A phenylalanine on a loop is the landmark of this site, one of a few greasy side chains in a surface otherwise rich in lysine and arginine. It belongs to the target, a 5-formyltetrahydrofolate cyclo-ligase from the Terrabacteria group, and the binder is an 80-residue miniprotein. All structures and outcomes here are model predictions, and none has been measured in an experiment.

Target sequence: MMKSEIRKMMLERRNTSSKKELNRKNKSIIQEILADDRFKRAETVAIYYPMGNEVNLLTLMKDHKRFAFPKVEPDGIHFYLFDPHIKFVKSKFGVMEPPQGELVDDQIDYMLAPALAISKDLYRVGFGKGYYDQFLSKHRPRTVIGVIFDFQELDTIPFDDHDQKLDGYMKGHL

Starting binder: MTEFEFAKDKAEDVLDQLKDLKKDFKNPDSDPELQELMLMDWIGSAKNLEEELEENDGDPKFDEVREIFARIKDRIKELQ

That landmark is Phe127, and the binder's second helix lies against it and the target's Leu11 and Met51, reaching as far as Lys19. The binder's first helix meets a strand carrying the target's Lys90 and Gly94. Each variant is built on the baseline, meaning the best design so far, and is compared with it.

## Variant 1: Asp20→Glu

Asp20, on the binder's first helix, forms a salt bridge with the target's Lys90. Lengthening it to glutamate seems to help predicted binding, and this variant becomes the baseline.

Glu20 itself holds no steady contact. Instead, the binder's Asp13 pairs with Lys90, while its Asp24 packs against the target's Lys92 and forms a salt bridge there. The benefit may come from this reshuffling of charge pairs along the helix.

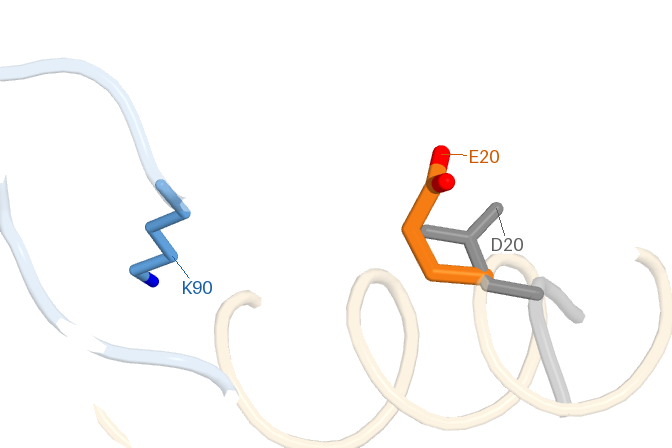
Asp20→Glu beside the target's Lys90, with the old side chain in gray, the new one in orange and target residues in blue. These views use one predicted model apiece and draw its polar contacts as dashes; only those that persist from model to model count as bonds in the text.

## Variant 2: Glu55→Asp

Glu55, on the binder's second helix, only grazes the target's Lys19. With aspartate here, the interaction is expected to be essentially unaffected, so the baseline stays.

Asp55 brushes the target's Lys20 instead. The binder's Asp24 lets go of Lys92, and its Glu33 loses a salt bridge to the target's Arg7, which suggests that these pairs are dispensable.

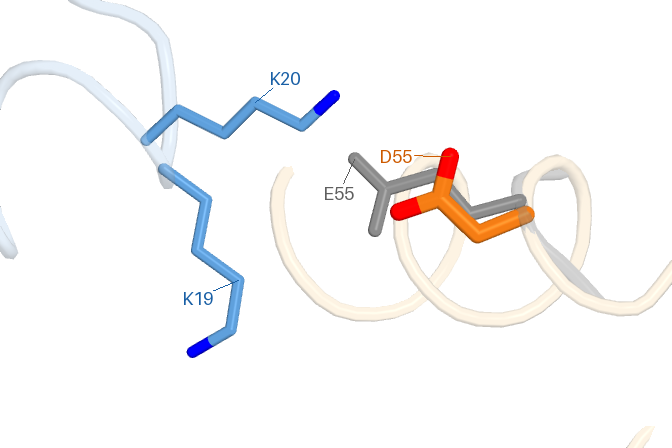
Glu55→Asp with the target's Lys19 and Lys20.

## Variant 3: Glu3→Leu

Glu3 sits near the start of the binder's first helix and has no lasting contact with the target. Leucine in its place appears unfavorable to modelled binding and is dropped.

The variant cannot be placed on the target with confidence, and the contacts do not explain why.

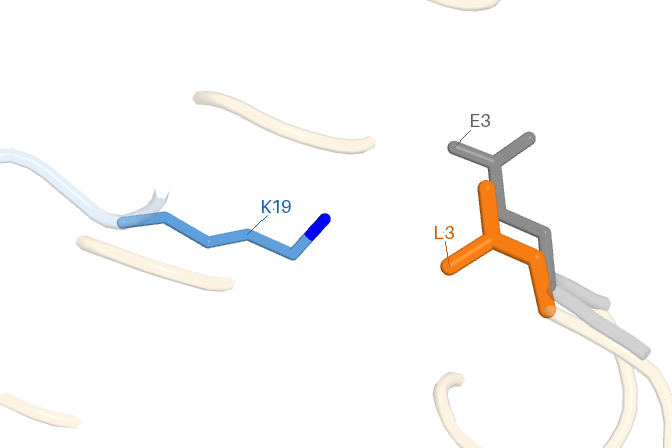
Glu3→Leu laid onto the earlier design's pose, with the target's Lys19.

## Variant 4: Met40→Leu

The binder's Met40, on the second helix, rests against the target's Lys8 and Leu11 and makes a backbone hydrogen bond to Asn15. The leucine variant is predicted to bind about as tightly as the baseline, so methionine stays.

Leu40 keeps Leu11 and the hydrogen bond but no longer reaches Lys8, and the binder's Asp24 loses its salt bridge. A medium-sized hydrophobic side chain against Leu11 may be enough here.

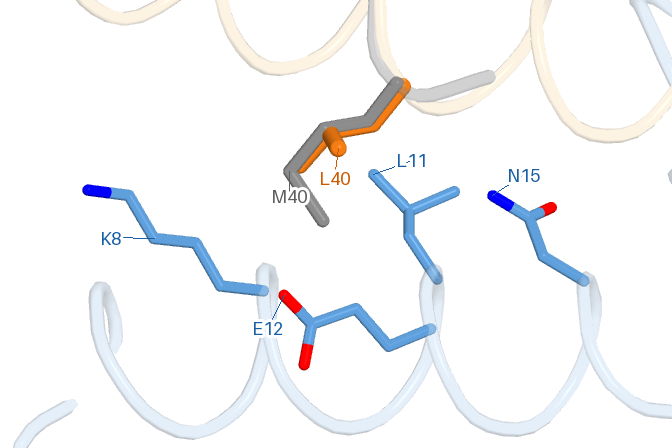
Met40→Leu among the target's Lys8, Leu11, Glu12 and Asn15.

## Variant 5: Asp13→Leu

On the binder's first helix, Asp13 is now the partner of the target's Lys90. Leucine at this position has a neutral influence on computed binding and is not kept.

Leu13 trades the salt bridge for packing against the target's Met51. The binder's Glu51 gains contact with the target's Lys19, while its Asp24 and Glu33 lose their partners. These gains and losses may cancel, or may each be worth little.

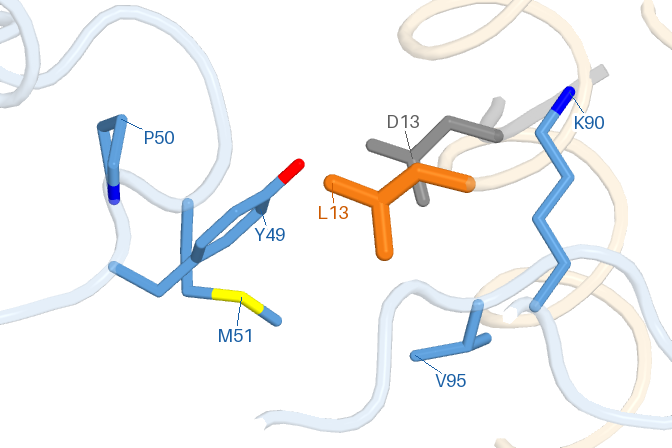
Asp13→Leu near the target's Tyr49, Pro50, Met51, Lys90 and Val95.

## Variant 6: Leu37→Trp/Asn48→Leu

Both positions are on the binder's second helix. Leu37 nestles among the target's Arg7, Lys8, Leu11 and Phe127, while Asn48 leans on Lys19 and hydrogen-bonds to Asn53. Together, the substitutions seem to hurt predicted binding, and neither is carried forward.

No reliable pose emerges. Tryptophan may be too bulky for the space leucine fills, and leucine cannot make asparagine's side-chain hydrogen bond. Either change, or both, could be responsible.

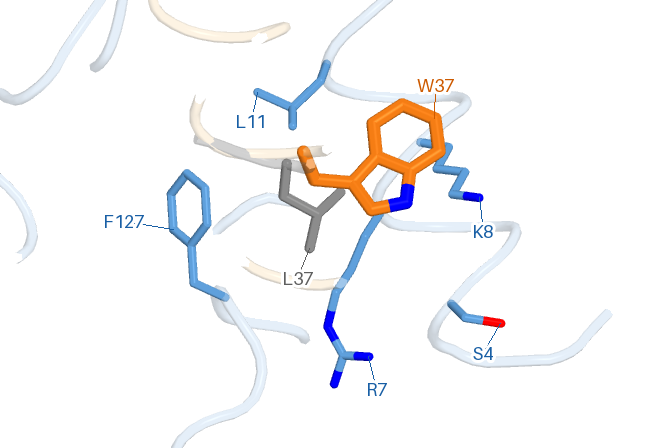
Leu37→Trp laid onto the earlier design's pose, with the target's Ser4, Arg7, Lys8, Leu11 and Phe127.

## Variant 7: Leu37→Met/Met40→Phe

The binder's Leu37 and Met40 lie a helical turn apart, and both touch the target's Lys8 and Leu11. Under this variant, the interaction is predicted to be disfavored, and the baseline stands.

Again the binding mode is uncertain. Both variants that replace Leu37 fare worse, hinting that its shape matters. Each carries a second substitution, though, and here the rigid ring of Phe40 could just as well be the problem.

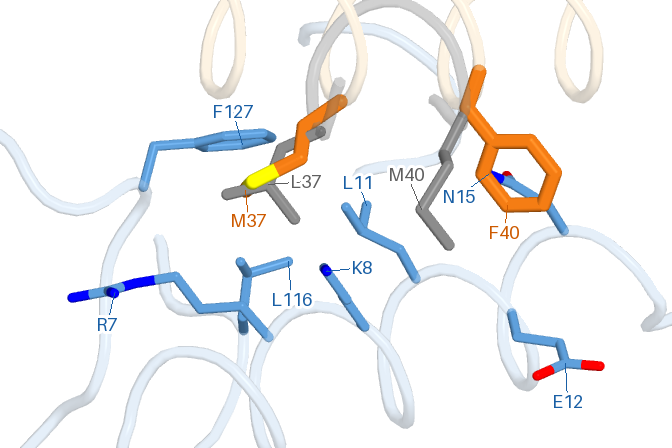
Leu37→Met/Met40→Phe with target residues including Arg7, Lys8, Leu11, Asn15 and Phe127.

## Variant 8: Asn48→Lys

This time the binder's Asn48, with its contacts to the target's Lys19 and Asn53, changes alone. It seems that lysine is favorable to modelled binding, and it joins Glu20 in the baseline.

Lys48 hydrogen-bonds to the backbone of the target's Asn15 and Ser17 and packs along Ser18, Lys19 and Leu22. Elsewhere, the binder's Asp24 stops packing against Lys92. Adding a positive charge to so basic a site looks odd, but backbone carbonyl oxygens are good partners for an amino group. Lysine probably succeeds by reaching them while laying its hydrocarbon stem against the target.

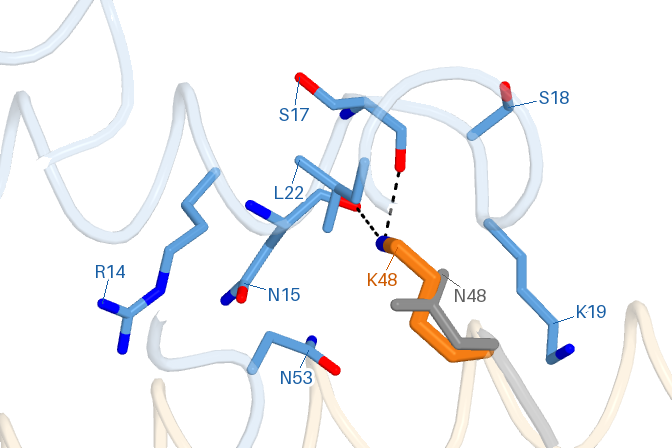
Asn48→Lys among the target's Arg14, Asn15, Ser17, Ser18, Lys19, Leu22 and Asn53.

## Variant 9: Met38→Tyr

Met38, on the binder's second helix, touches the target's Phe93. The tyrosine variant is expected to bind about as tightly as the baseline, which remains unchanged.

Tyr38 packs against Phe127 instead of Phe93. Exchanging one aromatic partner for another plausibly leaves little net gain.

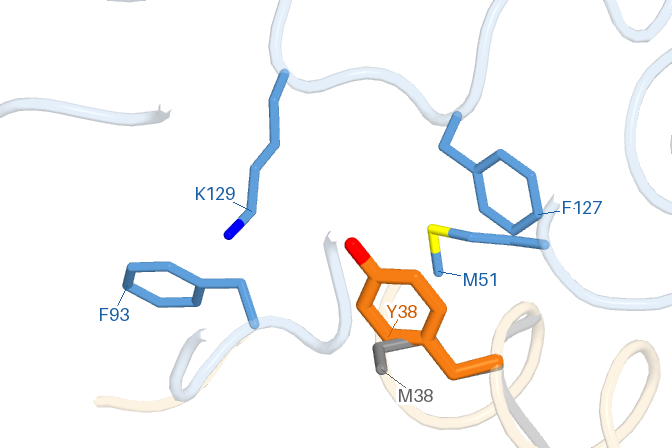
Met38→Tyr with the target's Met51, Phe93, Phe127 and Lys129.

## Variant 10: Met38→Tyr/Asp41→Val

The same replacement of Met38, Phe93's partner, now comes with a change one turn along the binder's helix. There, Asp41 forms a salt bridge with the target's Arg14 while pressing against Leu11 and Phe127. This pair strongly favors binding in the prediction, and both substitutions enter the baseline.

Val41 gives up the salt bridge and packs against Leu11, Met51 and Phe127, while Tyr38 now reaches Met51, Phe93 and Phe127 together. Burying a carboxylate among greasy side chains is costly, probably more so than the salt bridge repays, and valine lets a continuous hydrophobic patch form. Since tyrosine alone made little difference, valine is the deciding addition, although whether it needs Tyr38 is untested.

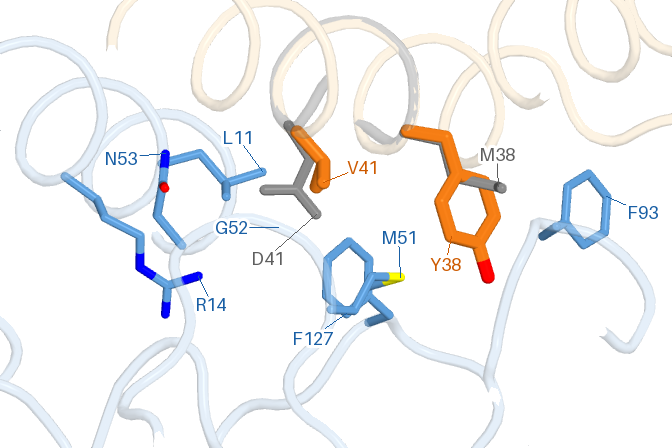
Met38→Tyr/Asp41→Val with target residues including Leu11, Arg14, Met51, Phe93 and Phe127.

## Variant 11: Asp16→Lys

Asp16, on the binder's first helix, paired with the target's Lys90 in the starting design but has no stable partner in the baseline. Reversing its charge seems not to matter for predicted binding, and aspartate is retained.

Lys16 finds no partner either, which likely explains the indifference. The binder's Tyr38 slips off Phe93 at no evident cost.

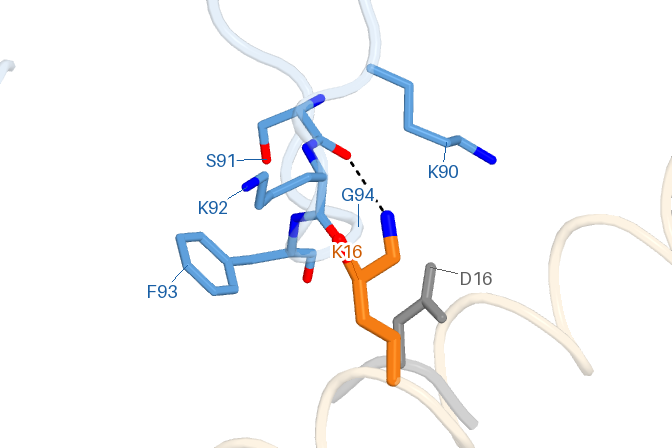
Asp16→Lys beside the target's stretch from Lys90 to Gly94.

## Variant 12: Lys19→Glu

The binder has its own Lys19, on the first helix, which makes no consistent contact with the target. With glutamate there, the computed interaction is much the same, so the baseline holds.

Glu19 is equally unengaged. A negative charge apparently earns little from this basic site without a partner in reach.

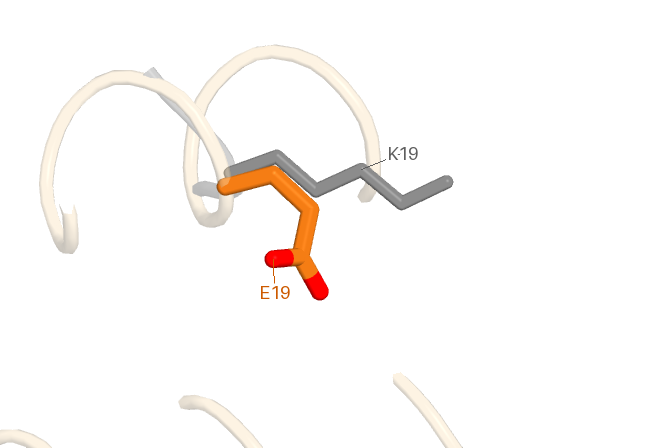
Lys19→Glu on the binder, with no target residue close enough to draw.

## Variant 13: Asp13→Phe/Asp16→Lys

Of these first-helix residues, Asp13 pairs with the target's Lys90 and Asp16 is free. Replacing both appears inconsequential for modelled binding, and neither change is adopted.

Neither new side chain settles against the target. The binder's Lys48 picks up contact with Asn53, and Tyr38 loses Phe93. As with leucine at position 13, giving up the Lys90 salt bridge seems to cost little.

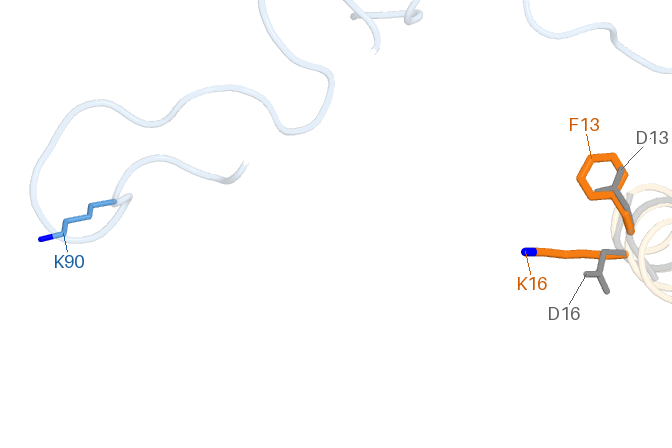
Asp13→Phe/Asp16→Lys near the target's Lys90.

## Variant 14: Glu12→Lys/Glu52→Asp

The binder's Glu12, on the first helix, has no regular contact, while Glu52, on the second, lies against the target's Lys19. This complex is predicted to be about as tight as the baseline's, which stays in place.

Lys12 remains unpaired. Asp52 keeps the packing and adds a salt bridge to the target's Lys19, but the binder's Glu55 loses its own bridge to that lysine. One acid seems simply to take over from another.

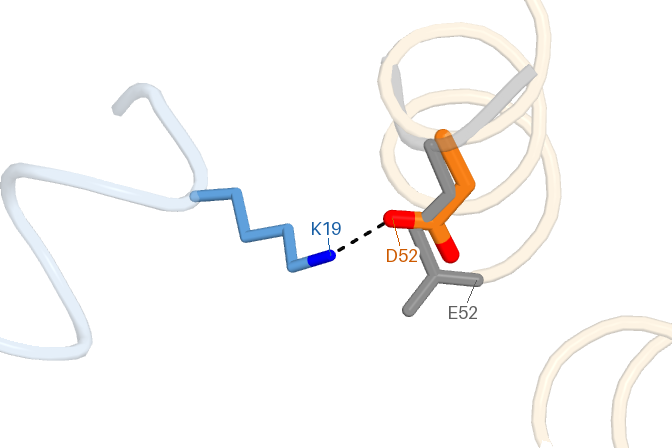
Glu52→Asp beside the target's Lys19.

## Variant 15: Asp29→Lys

Asp29 lies in the loop between the binder's first and second helices and does not engage the target. Lysine here has a neutral influence on expected binding and is set aside.

Lys29 makes no steady contact either, so the position is probably too remote for its charge to count.

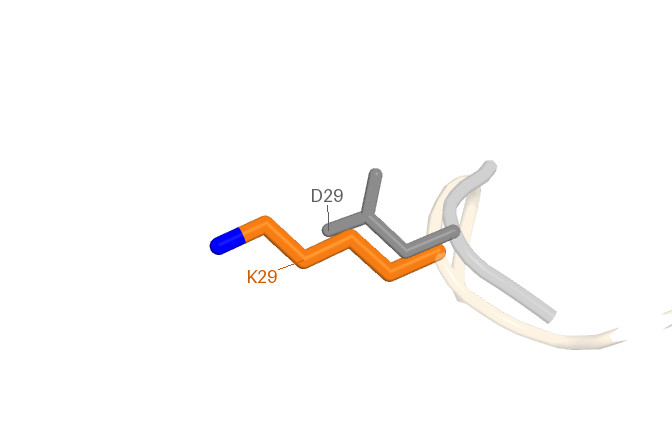
Asp29→Lys in the binder's loop, with no target residue close enough to draw.

## Variant 16: Glu51→Lys

Glu51, on the binder's second helix, packs against the target's Ser18 and Lys19 and hydrogen-bonds to the backbone of Lys19. Switching it to lysine seems to hurt predicted binding, so glutamate stays.

Lys51 has no stable hold on the target. The binder's Lys48 gains contact with Asn53, but its Met40 loses the target's Glu12, Gly44 loses a backbone hydrogen bond to Asn53, and Glu55 loses its salt bridge. A carboxylate can accept a hydrogen bond from a backbone NH, whereas lysine cannot, and the target's Lys19 and Lys20 may also repel the new charge.

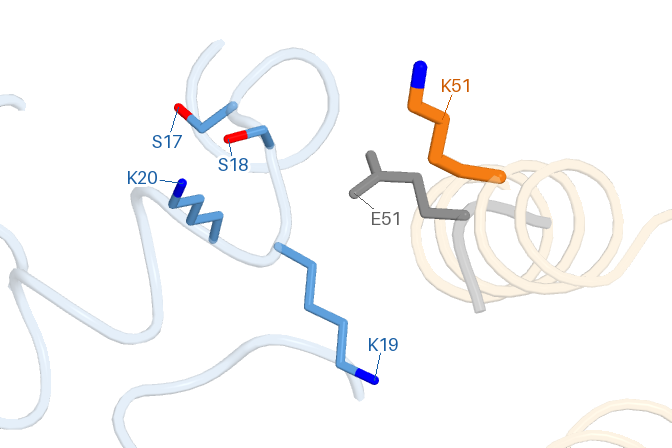
Glu51→Lys with the target's Ser17, Ser18, Lys19 and Lys20.

## Variant 17: Lys47→Phe/Glu55→Tyr

On the binder's second helix, Lys47 just skims the target's Asn15, and Glu55 forms a salt bridge with the target's Lys19. With both made aromatic, the interaction is computed to be disfavored, and the pair is discarded.

Phe47 packs against Asn15 and the binder's Lys48 touches Asn53, but Tyr55 finds no lasting partner. Removing an acid near Lys19 may contribute, as may placing greasy rings on a polar rim. The substitutions cannot be judged separately.

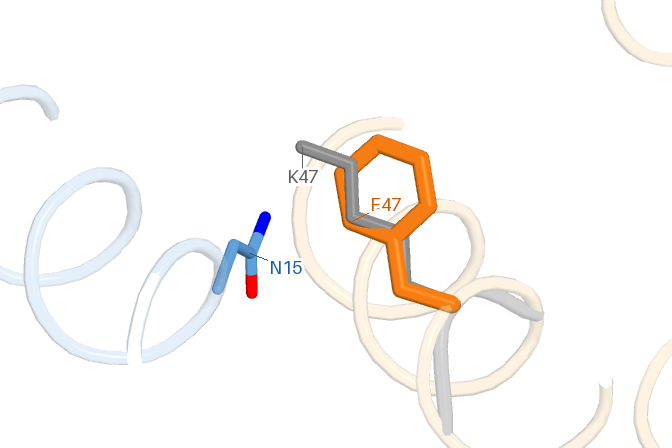
Lys47→Phe next to the target's Asn15.

## Variant 18: Glu52→Asp

The binder's Glu52, which rests against the target's Lys19, is now shortened on its own. Aspartate appears inconsequential for predicted binding, and the baseline is kept.

Asp52 swaps packing for a salt bridge to the same lysine, while the binder's Asp13 loses Lys90 and Tyr38 loses Phe93. Either acid seems to serve at this position.

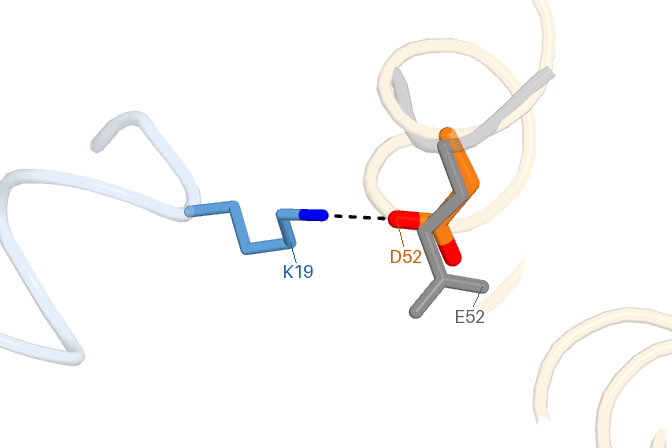
Glu52→Asp with the target's Lys19.

## What this target wants

The best design is variant 10, which carries Asp20→Glu/Met38→Tyr/Asp41→Val/Asn48→Lys. It is predicted to bind far better than the starting design, with a confidently modelled interface.

Final binder: MTEFEFAKDKAEDVLDQLKELKKDFKNPDSDPELQELYLMVWIGSAKKLEEELEENDGDPKFDEVREIFARIKDRIKELQ

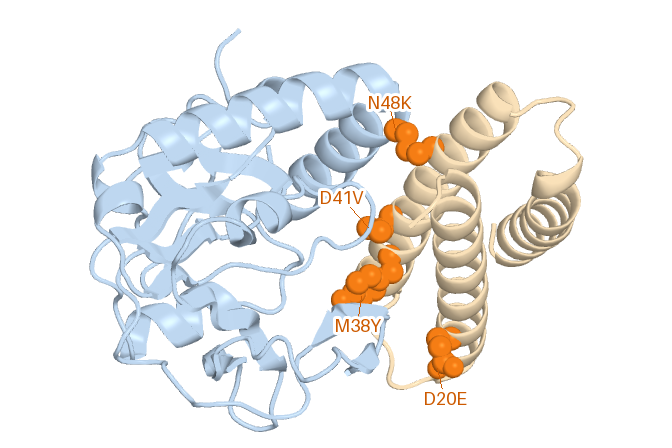
The whole final complex, with the target in pale blue, the binder in pale orange and the side chains that differ from the start as orange spheres.

Above all, the predictions favor a hydrophobic face on the binder's second helix. Leu34, Leu37, Tyr38, Met40, Val41 and Trp42 together cover the target's Leu11, Met51, Phe93 and Phe127. Position 41 does best with a small nonpolar side chain, at least alongside Tyr38, even at the price of a salt bridge. Position 40 accepts methionine or leucine, and position 37 is safest left as leucine.

Further along, the predictions favor polar side chains that reach the target's backbone: lysine at binder position 48 for Asn15 and Ser17, and glutamate at 51 for Lys19. Acids at 52 and 55 suit that same target lysine, with length seeming to matter little. The first helix prefers glutamate to aspartate at 20, apparently indirectly, and tolerates the charge reversals tried at 12, 16 and 19.

The predictions argue against an aspartate in the hydrophobic patch, a lysine at binder position 51 and, for unclear reasons, a leucine at 3. Large aromatics at 37, 40, 47 and 55 also call for caution, though each was tried only alongside another substitution.